# Minibinder design review: MprA

The target is the transcriptional repressor MprA from Roseovarius.

Target sequence: MLDDFQLTVQEWRALAVLDFLGDAPLYILAQRAGIQKSQTSRLIADLSKRGYIQRKRHPSDKRSTLLSLTETGADLVQQILTQSRIRNRKMLDGLSDEERVQLMALLGKAINSSFRYLEELKQDDTDTYEETTEPASFFEEL

Starting binder sequence: MGFFNLALYIIIALRLFRKGIKSPEKLKLFILLLQSVRYLIYVSSDDPEEFDEDPDDPDGFDPDEAREAAIEADIAIDDYLKNQ

Here is the predicted structure of the unmutated complex.
């Protein structure tokens, strides 16, 4: 799919993050898109040269560069998202409309249960490690 | 593998579930994948209002939060696959 648009995965992520966030400083884009620091300048230069992003001066921070999608870049993002939606929709063809609604609800319940379990893991980890072993260890060393 | 891939998210979530999720990091990834699956079902629908049927779910579906989760999932999957 991305090969049809002549994009690498990292290039796509940069465009997708800009589509979600809007204008962003370079360091935020690199962080949110998971781009290695050493690759950031080359990737941005390539996307700019291809007409997908543009640089803007940050209105309040002279050392920051804002990056934004061009109209061509935004259109490319929408084309890729449309292709992804078409592919994913075919995978759901075996489900009726009612079954899709039920699946969404069941996933919501599983997500909520998983959040509760995550909180239990955090509390158990805290309670388990809050034993009084350190004072006892001092006594034994003596 | 393609961005926002519903099949990939489901496969990885099932693999995590089968192996047993014992670390907070893997559980967070599992949650992220499930949120991402909900987003991809949502954007694939012709009538997104049809998904508001479960009164037992106090955390109704928030498309913006789910979209953010899907972007994060795509990044986290690369890291997960590299470490396999």
């Amino acid at each position: 799919m991305l090969d049809d648009f002549q994009l690498t995965v990292q290039e796509w992520r940069a465009l997708a993050v800009l589509d979600f966030l809007g204008d962003a400083p370079l360091y935020i884009l690199a962080q949110r898109a998971g781009i290695q620091k050493s690759q950031t300048s080359r990737l941005i230069a390539d996307l700019s040269k291809r007409g997908y992003i543009q640089r803007k001066r940050h209105p309040s921070d002279k050392r920051s560069t804002l990056l934004s999608l061009t109209e061509t870049g935004a259109d490319l993002v929408q084309q890729i998202l449309t292709q992804s939606r078409i592919r994913n929709r075919k995978m759901l063809d075996g489900l009726s409309d009612e079954e899709r609604v039920q699946l969404m609800a069941l996933l919501g319940k599983a997500i909520n249960s998983s959040f509760r379990y995550l909180e239990e893991l955090k509390q158990d980890d805290t309670d388990t490690y809050e034993e009084t072993t350190e004072p006892a260890s001092f006594f034994e060393e003596l | 593998m393609g961005f926002f891939n519903l099949a990939l998210y489901i496969i990885i979530a099932l693999r995590l579930f089968r192996k047993g999720i014992k670390s907070p990091e893997k559980l967070k990834l599992f949650i992220l994948l499930l949120q991402s699956v909900r987003y991809l079902i949502y954007v694939s629908s012709d009538d997104p209002e049809e998904f508001d049927e479960d009164p037992d779910d106090p955390d109704g579906f928030d498309p913006d939060e789910a979209r953010e989760a899907a972007i994060e999932a795509d990044i986290a999957i690369d890291d997960y696959l590299k470490n396999q």

Every structure and binding outcome here is predicted by a model, and none has been measured.

## R38Q, L40N, D56G and R67K

With R38Q, L40N, D56G and R67K, the binder is about as likely to bind as before, by the model. On binder helix 2, Q38 retains arginine's hydrogen bond to the backbone of target M104, and N40 adds one to target N88. K67 on helix 3 preserves the salt bridge to target D19, while loop position 56 makes no lasting contact. The binder's N-terminal loop loses backbone hydrogen bonds, perhaps offsetting the gain. The starting sequence remains the working design.

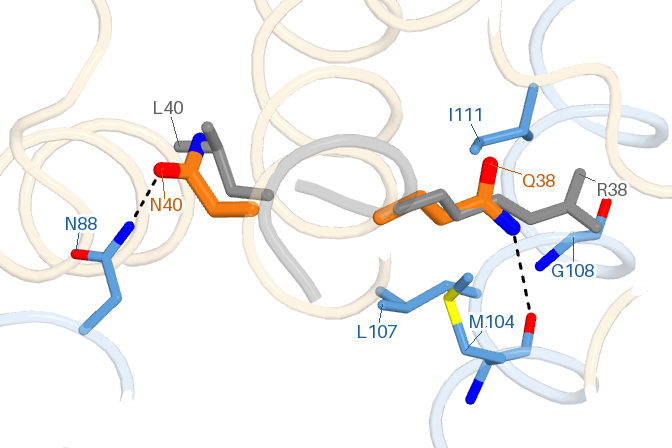
R38Q and L40N, with old side chains in gray, new ones in orange, and target N88, M104, L107 and I111 in blue. Throughout, dashed lines are the polar contacts of just the one model drawn; the discussion ignores those that don't recur across predictions.

## F3G, K28E, R38Q and I75V

The model finds the variant with F3G, K28E, R38Q and I75V more likely to bind. In the N-terminal loop, G3 gives up packing against target W12, but its backbone now bonds to target S84 as well as R87. On helix 2, K28E removes a positive charge beside target K122. Q38 and V75 shed contact with target G108 and R13, respectively. A more flexible loop and relief of repulsion are plausible causes, though neither is isolated. All four edits enter the working design.

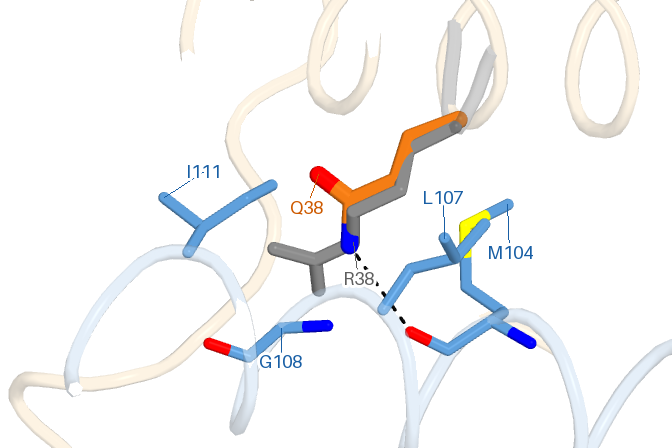
R38Q beside target M104, L107, G108 and I111.

## L34V, L40Q, D74R and D78R

L34V, L40Q, D74R and D78R make binding less likely in the model. Both helix 3 aspartates form salt bridges with target R13, and the arginines break them and bring like charge close, a probable source of harm. On helix 2, the shorter V34 no longer reaches target A110, although Q40 gains a hydrogen bond to target N88. The binder also shifts, and its F4 and L6 lose their backbone bonds to that asparagine. The edits are dropped.

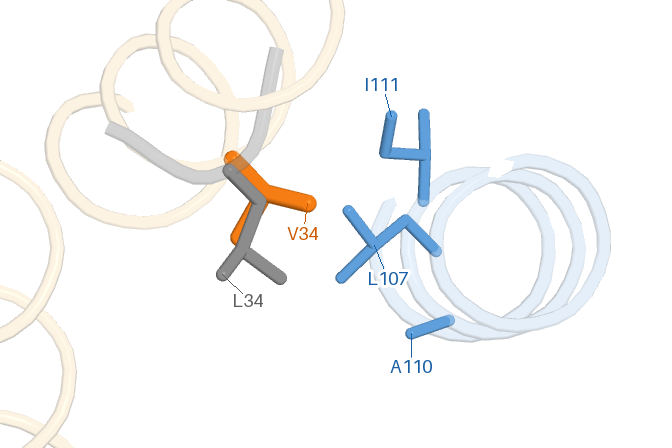
L34V with target L107, A110 and I111.

## N5S, V43E, F51Y and R67K

Combining N5S, V43E, F51Y and R67K leaves the predicted chance of binding about level, so none is kept. E43 on helix 2 adds packing against target R85. In the loop after that helix, Y51 covers target V101 and M104 as phenylalanine does. Binder S5 stays peripheral, and K67 still pairs with target D19, so the edits largely conserve existing contacts. The salt bridge from binder D74 to target R13 disappears without a net penalty.

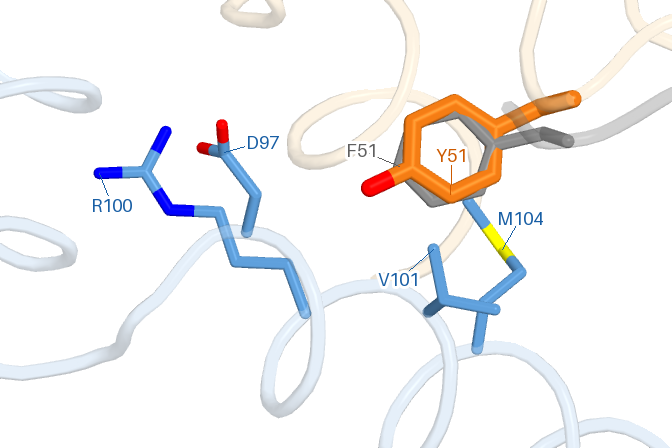
F51Y near target D97, R100, V101 and M104.

## N5S, A7G, Q38M and V43T

A variant carrying N5S, A7G, Q38M and V43T is neither more nor less likely to bind, by the model. Binder M38 cannot donate the hydrogen bond to target M104, but it lies against target M104, L107, G108 and I111, suggesting that packing can substitute. G7 on helix 1 and T43 only graze target M91 and R85, respectively, and binder S5 remains marginal. The working design is unchanged.

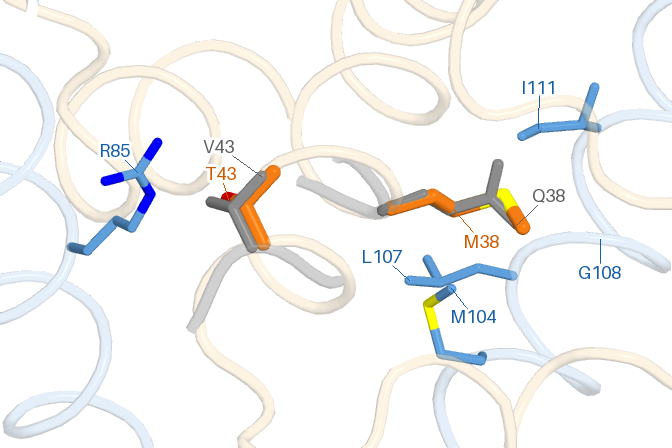
Q38M and V43T with target R85, M104, L107, G108 and I111.

## G2V, F4W, F30Y and I71A

After G2V, F4W, F30Y and I71A, the model considers binding less likely. Binder W4 still meets target L81 but loses contact with target W12 and backbone bonds to S84 and R87, so the larger ring may fit this loop poorly. On helix 3, A71 still touches target F20, yet nearby salt bridges to target D19 and R13 are lost. New packing of binder V2 on target L2 and binder Y30 on target S114 does not compensate, and the variant is set aside.

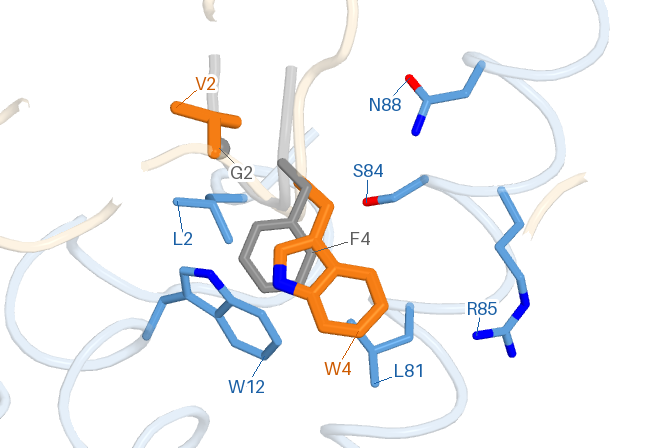
F4W and G2V among target L2, W12, L81, S84 and N88.

## G3A and L6K

The pair G3A and L6K lowers the modelled likelihood of binding and is not retained. On helix 1, binder L6 nestles against target N88, M91 and L92, whereas K6 keeps only M91. Binder A3 loses glycine's backbone bonds to target S84 and R87, and its neighbor F4 comes away from target L81. Either a charge in a largely hydrophobic site or reduced backbone freedom could explain the loosened N-terminus.

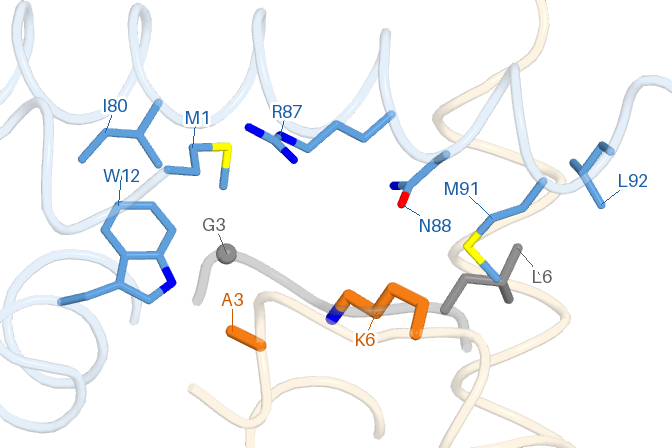
L6K and G3A with target W12, R87, N88, M91 and L92.

## V43E and D64K

V43E and D64K give a design that is more likely to bind, by the model. Binder E43 keeps its backbone bond to target R85 and lays an acidic side chain against that basic residue. On helix 3, the long K64 side chain rests on target F20, which aspartate hardly reaches. Binder loop residues P58 and D59 also engage target N112 and K109. V43E appears earlier in a neutral variant, so D64K or the combination may matter more. Both edits are carried forward.

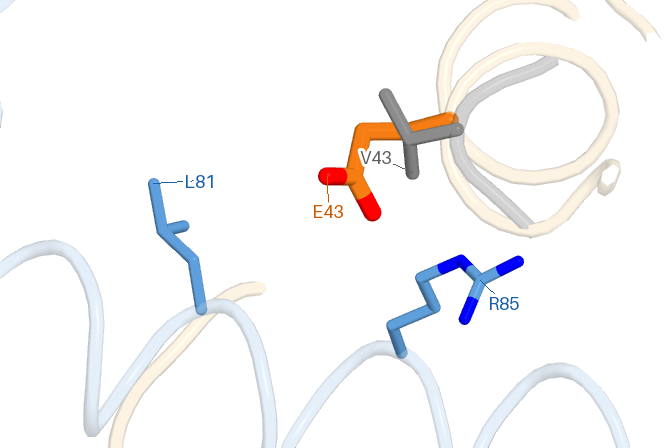
V43E beside target L81 and R85.

## F4Y, R15V, K26L and D46V

The model sees little change in the chance of binding with F4Y, R15V, K26L and D46V. Binder Y4 retains target L81 and adds packing on target W12 and a backbone bond to R87. Meanwhile, V15 on helix 1 forfeits a salt bridge to target E134, and loop residue V46 forfeits those to target R85 and R89. Binder position 26 stays off the interface. Gains and losses may cancel, and the working design stands.

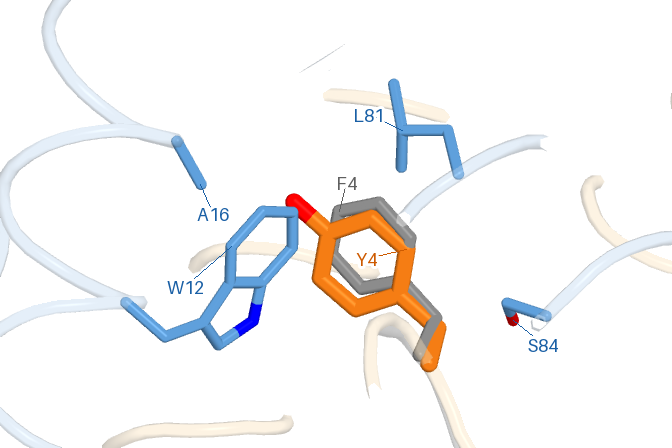
F4Y with target W12, A16, L81 and S84.

## G2N, L8W, P24W and Q38L

With G2N, L8W, P24W and Q38L, predicted binding becomes far less likely. Binder L38 loses the hydrogen bond to target M104, but so does the tolerated methionine, making that an insufficient explanation. W24 presses on target L121 and K122 while binder L34 and V37 leave target L107, hinting that helix 2 sits less well. Binder N2 keeps its backbone bond to target R87, and W8 makes no stable contact. The contacts single out no culprit, and all four edits are discarded.

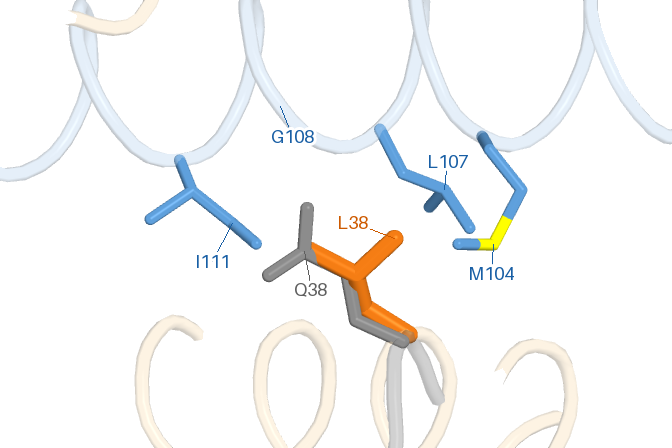
Q38L against target M104, L107, G108 and I111.

## I41K and F51H

I41K and F51H leave the binder far less likely to bind, by the model. The variant cannot be placed reliably on the target, so only the old contacts offer clues. In the working design, I41 on helix 2 meets target L103 and M104, and loop residue F51 covers target V101 and M104. A charge and a more polar ring probably disrupt this shared hydrophobic patch, though their effects cannot be separated. Neither edit is kept.

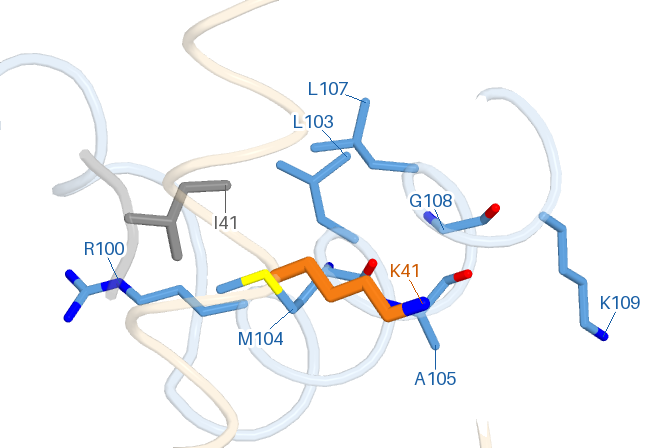
I41K, with the variant overlaid on the earlier design's pose, near target R100, L103, M104 and L107.

## G2F, L27A, E50K and I71L

By the model, G2F, L27A, E50K and I71L make the design more likely to bind. Binder F2 puts a ring among target L2, F5, L7 and W12 while keeping its backbone bond to R87. Loop residue K50 forms a salt bridge with target D97, and L71 reaches target A16 as well as F20. The smaller A27 releases target Y117, which binder I21 now contacts. Added hydrophobic burial and complementary charge may both contribute. The working design takes all four edits.

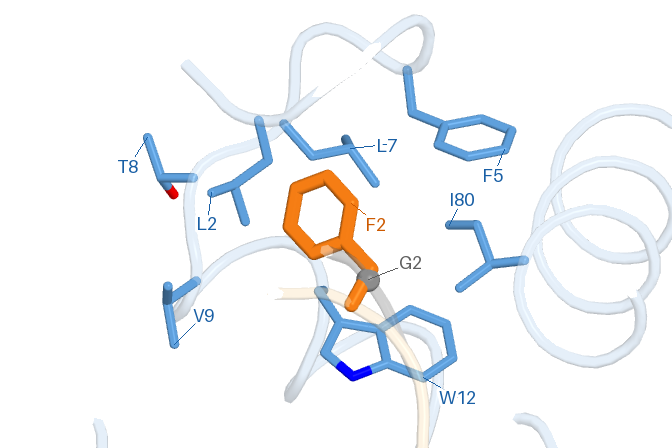
G2F among target L2, F5, L7 and W12.

## K26E, A27Q, I31V and Q38E

The helix 2 edits K26E, A27Q, I31V and Q38E reduce the predicted likelihood of binding. Binder E38 loses the hydrogen bond to target M104 and sets a charge against target L107 and I111. Since neutral methionine is tolerated, the charge is the likelier problem there. V31 also falls short of target L118, and binder E26 stays clear of the target. Q27 gains contacts with target S114, Y117 and L121, but the variant is not adopted.

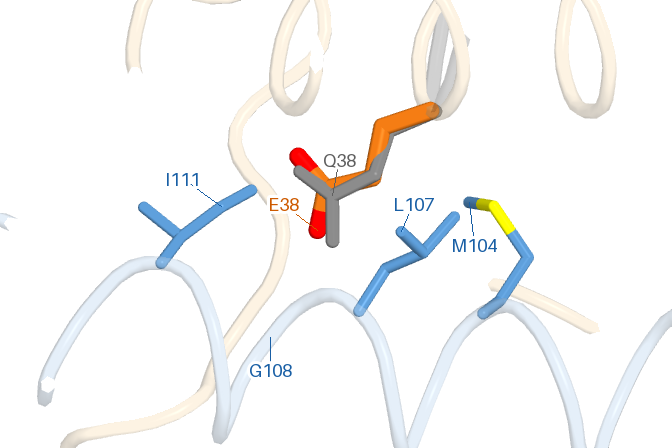
Q38E next to target M104, L107, G108 and I111.

## G3W, I21N, P24V and D59S

Binding is far less likely, in the model, with G3W, I21N, P24V and D59S. Binder W3 packs broadly on target M1, L2, W12 and I80, but neighboring F2 loses target F5 and its backbone bond to R87, suggesting that the rings compete for space. In other loops, N21 largely lets go of target Y117, and S59 loses the hydrogen bond to target N112. V24 adds contact with target L118. Several losses may compound, and the edits are rejected.

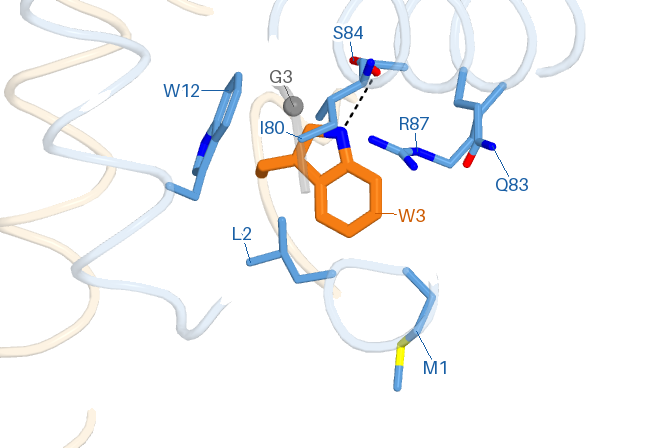
G3W with target M1, L2, W12, I80 and R87.

## I10L and E25K

I10L and E25K make no appreciable difference to the modelled chance of binding. On helix 1, leucine gives up only a glancing touch on target M91. Position 25 on helix 2 has no persistent partner with either charge, which fits the flat result. The working design stays as it is.

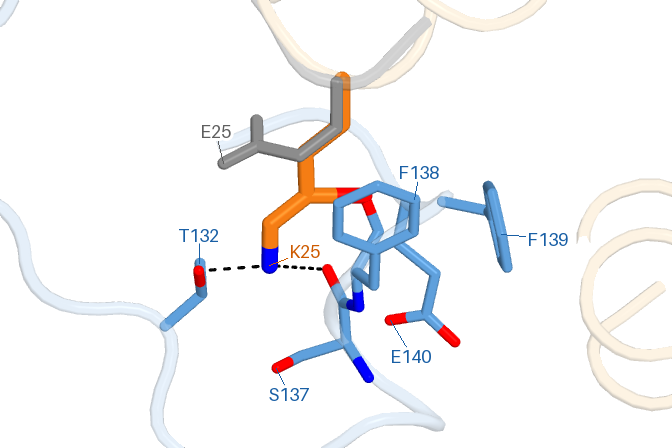
E25K with target T132, S137, F138, F139 and E140.

## V37I, E43R, F51Y and D59N

The variant with V37I, E43R, F51Y and D59N is about as likely to bind as the working design, by the model. Binder I37 stays on target L107, and Y51 on target V101 and M104. R43 loses the salt bridge to target R85, while N59 keeps its bond to target N112 and adds packing on G108 and K109. These trades appear to balance, and none is carried forward.

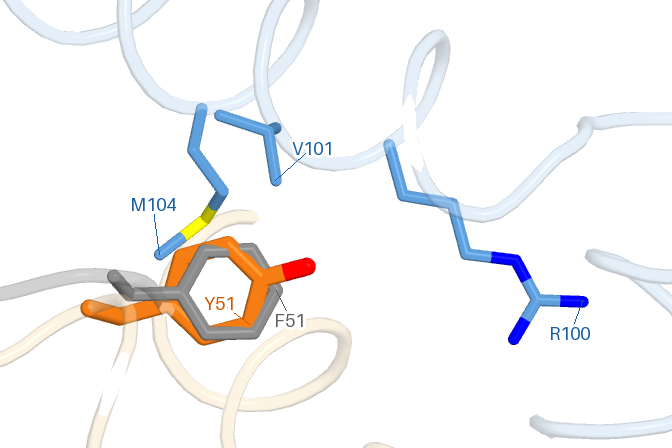
F51Y beside target R100, V101 and M104.

## G3L and Q35Y

The model rates G3L with Q35Y as less likely to bind. Binder L3 gains packing on target W12, and Y35 on helix 2 reaches target F115 in addition to I111. As with tryptophan at position 3, binder F2 loses target F5 and its bond to R87. Those losses also occur in the preceding neutral variant, so they cannot fully explain the decline. Glycine may simply suit this loop better, and both edits are dropped.

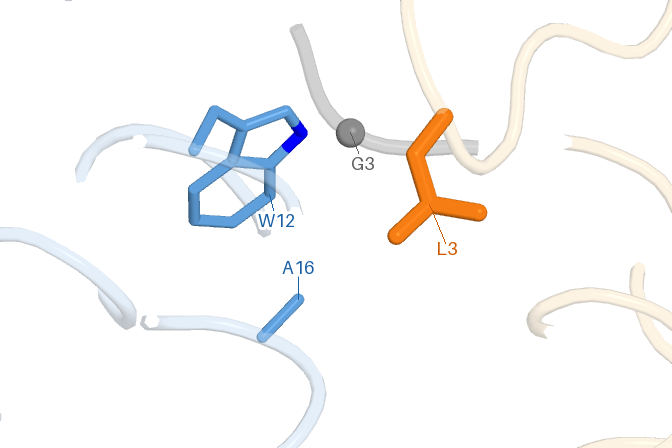
G3L, with the old binder overlaid on the new pose, near target W12 and A16.

## L6F, I10M, E25Q and V75Y

Together, L6F, I10M, E25Q and V75Y make predicted binding less likely and are not kept. Binder F6 makes the same contacts as leucine with target N88, M91 and L92, while binder M10 and Q25 lie off the interface. On helix 3, Y75 keeps target G34 but loses A33. The larger rings may fit poorly, though the contacts explain little.

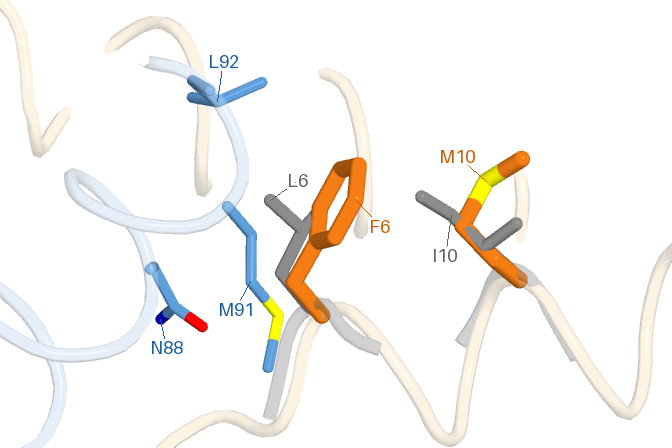
L6F and I10M with target N88, M91 and L92.

## The design with G2F, F3G, L27A, K28E, R38Q, V43E, E50K, D64K, I71L and I75V

The best design overall carries these edits and is far more likely to bind than the starting binder, by the model, with a confidently predicted interface.

Final binder sequence: MFGFNLALYIIIALRLFRKGIKSPEKAELFILLLQSVQYLIYESSDDPEKFDEDPDDPDGFDPKEAREAALEADVAIDDYLKNQ

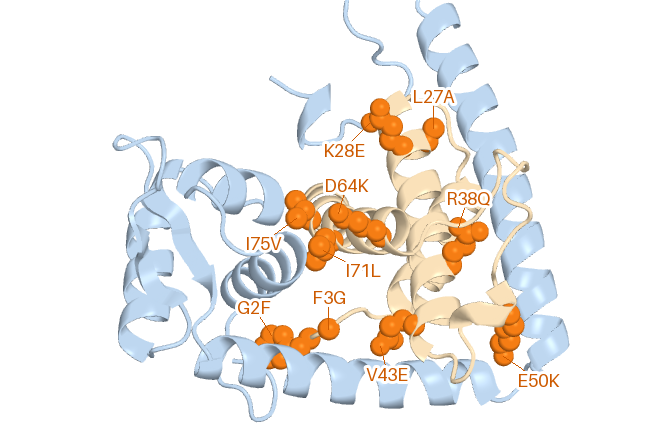
The whole final complex, with the target in pale blue, the binder in pale orange, and side chains that differ from the start as orange spheres.

## What MprA wants from a binder

The predictions favor a largely hydrophobic face along target L103 to L118, supplied by binder I31, L34, V37 and I41, with F51 and F61 closing over target M104. Binder position 51 accepts tyrosine, and position 38 accepts glutamine or methionine. At the binder's N-terminus, the favored arrangement is an aromatic residue at 2 for the cluster around target W12, glycine at 3, phenylalanine or tyrosine at 4, and leucine at 6 against target M91 and L92.

Around these patches, the model favors complementary charge: binder acids at 43, 74 and 78 near target R85 and R13, binder bases at 50 and 67 for target D97 and D19, and glutamate at 28 near target K122. Binder K64 and L71 add packing on target F20.

Because every variant combines edits, single-position preferences remain inferences. The predictions argue against charged or more polar replacements at binder 6, 41 and 51, arginines facing target R13, and any side chain tried at position 3. Tryptophan at 4 or 24, aromatic rings at 6 or 75, and leucine or glutamate at 38 also appear only in variants predicted to be less likely to bind.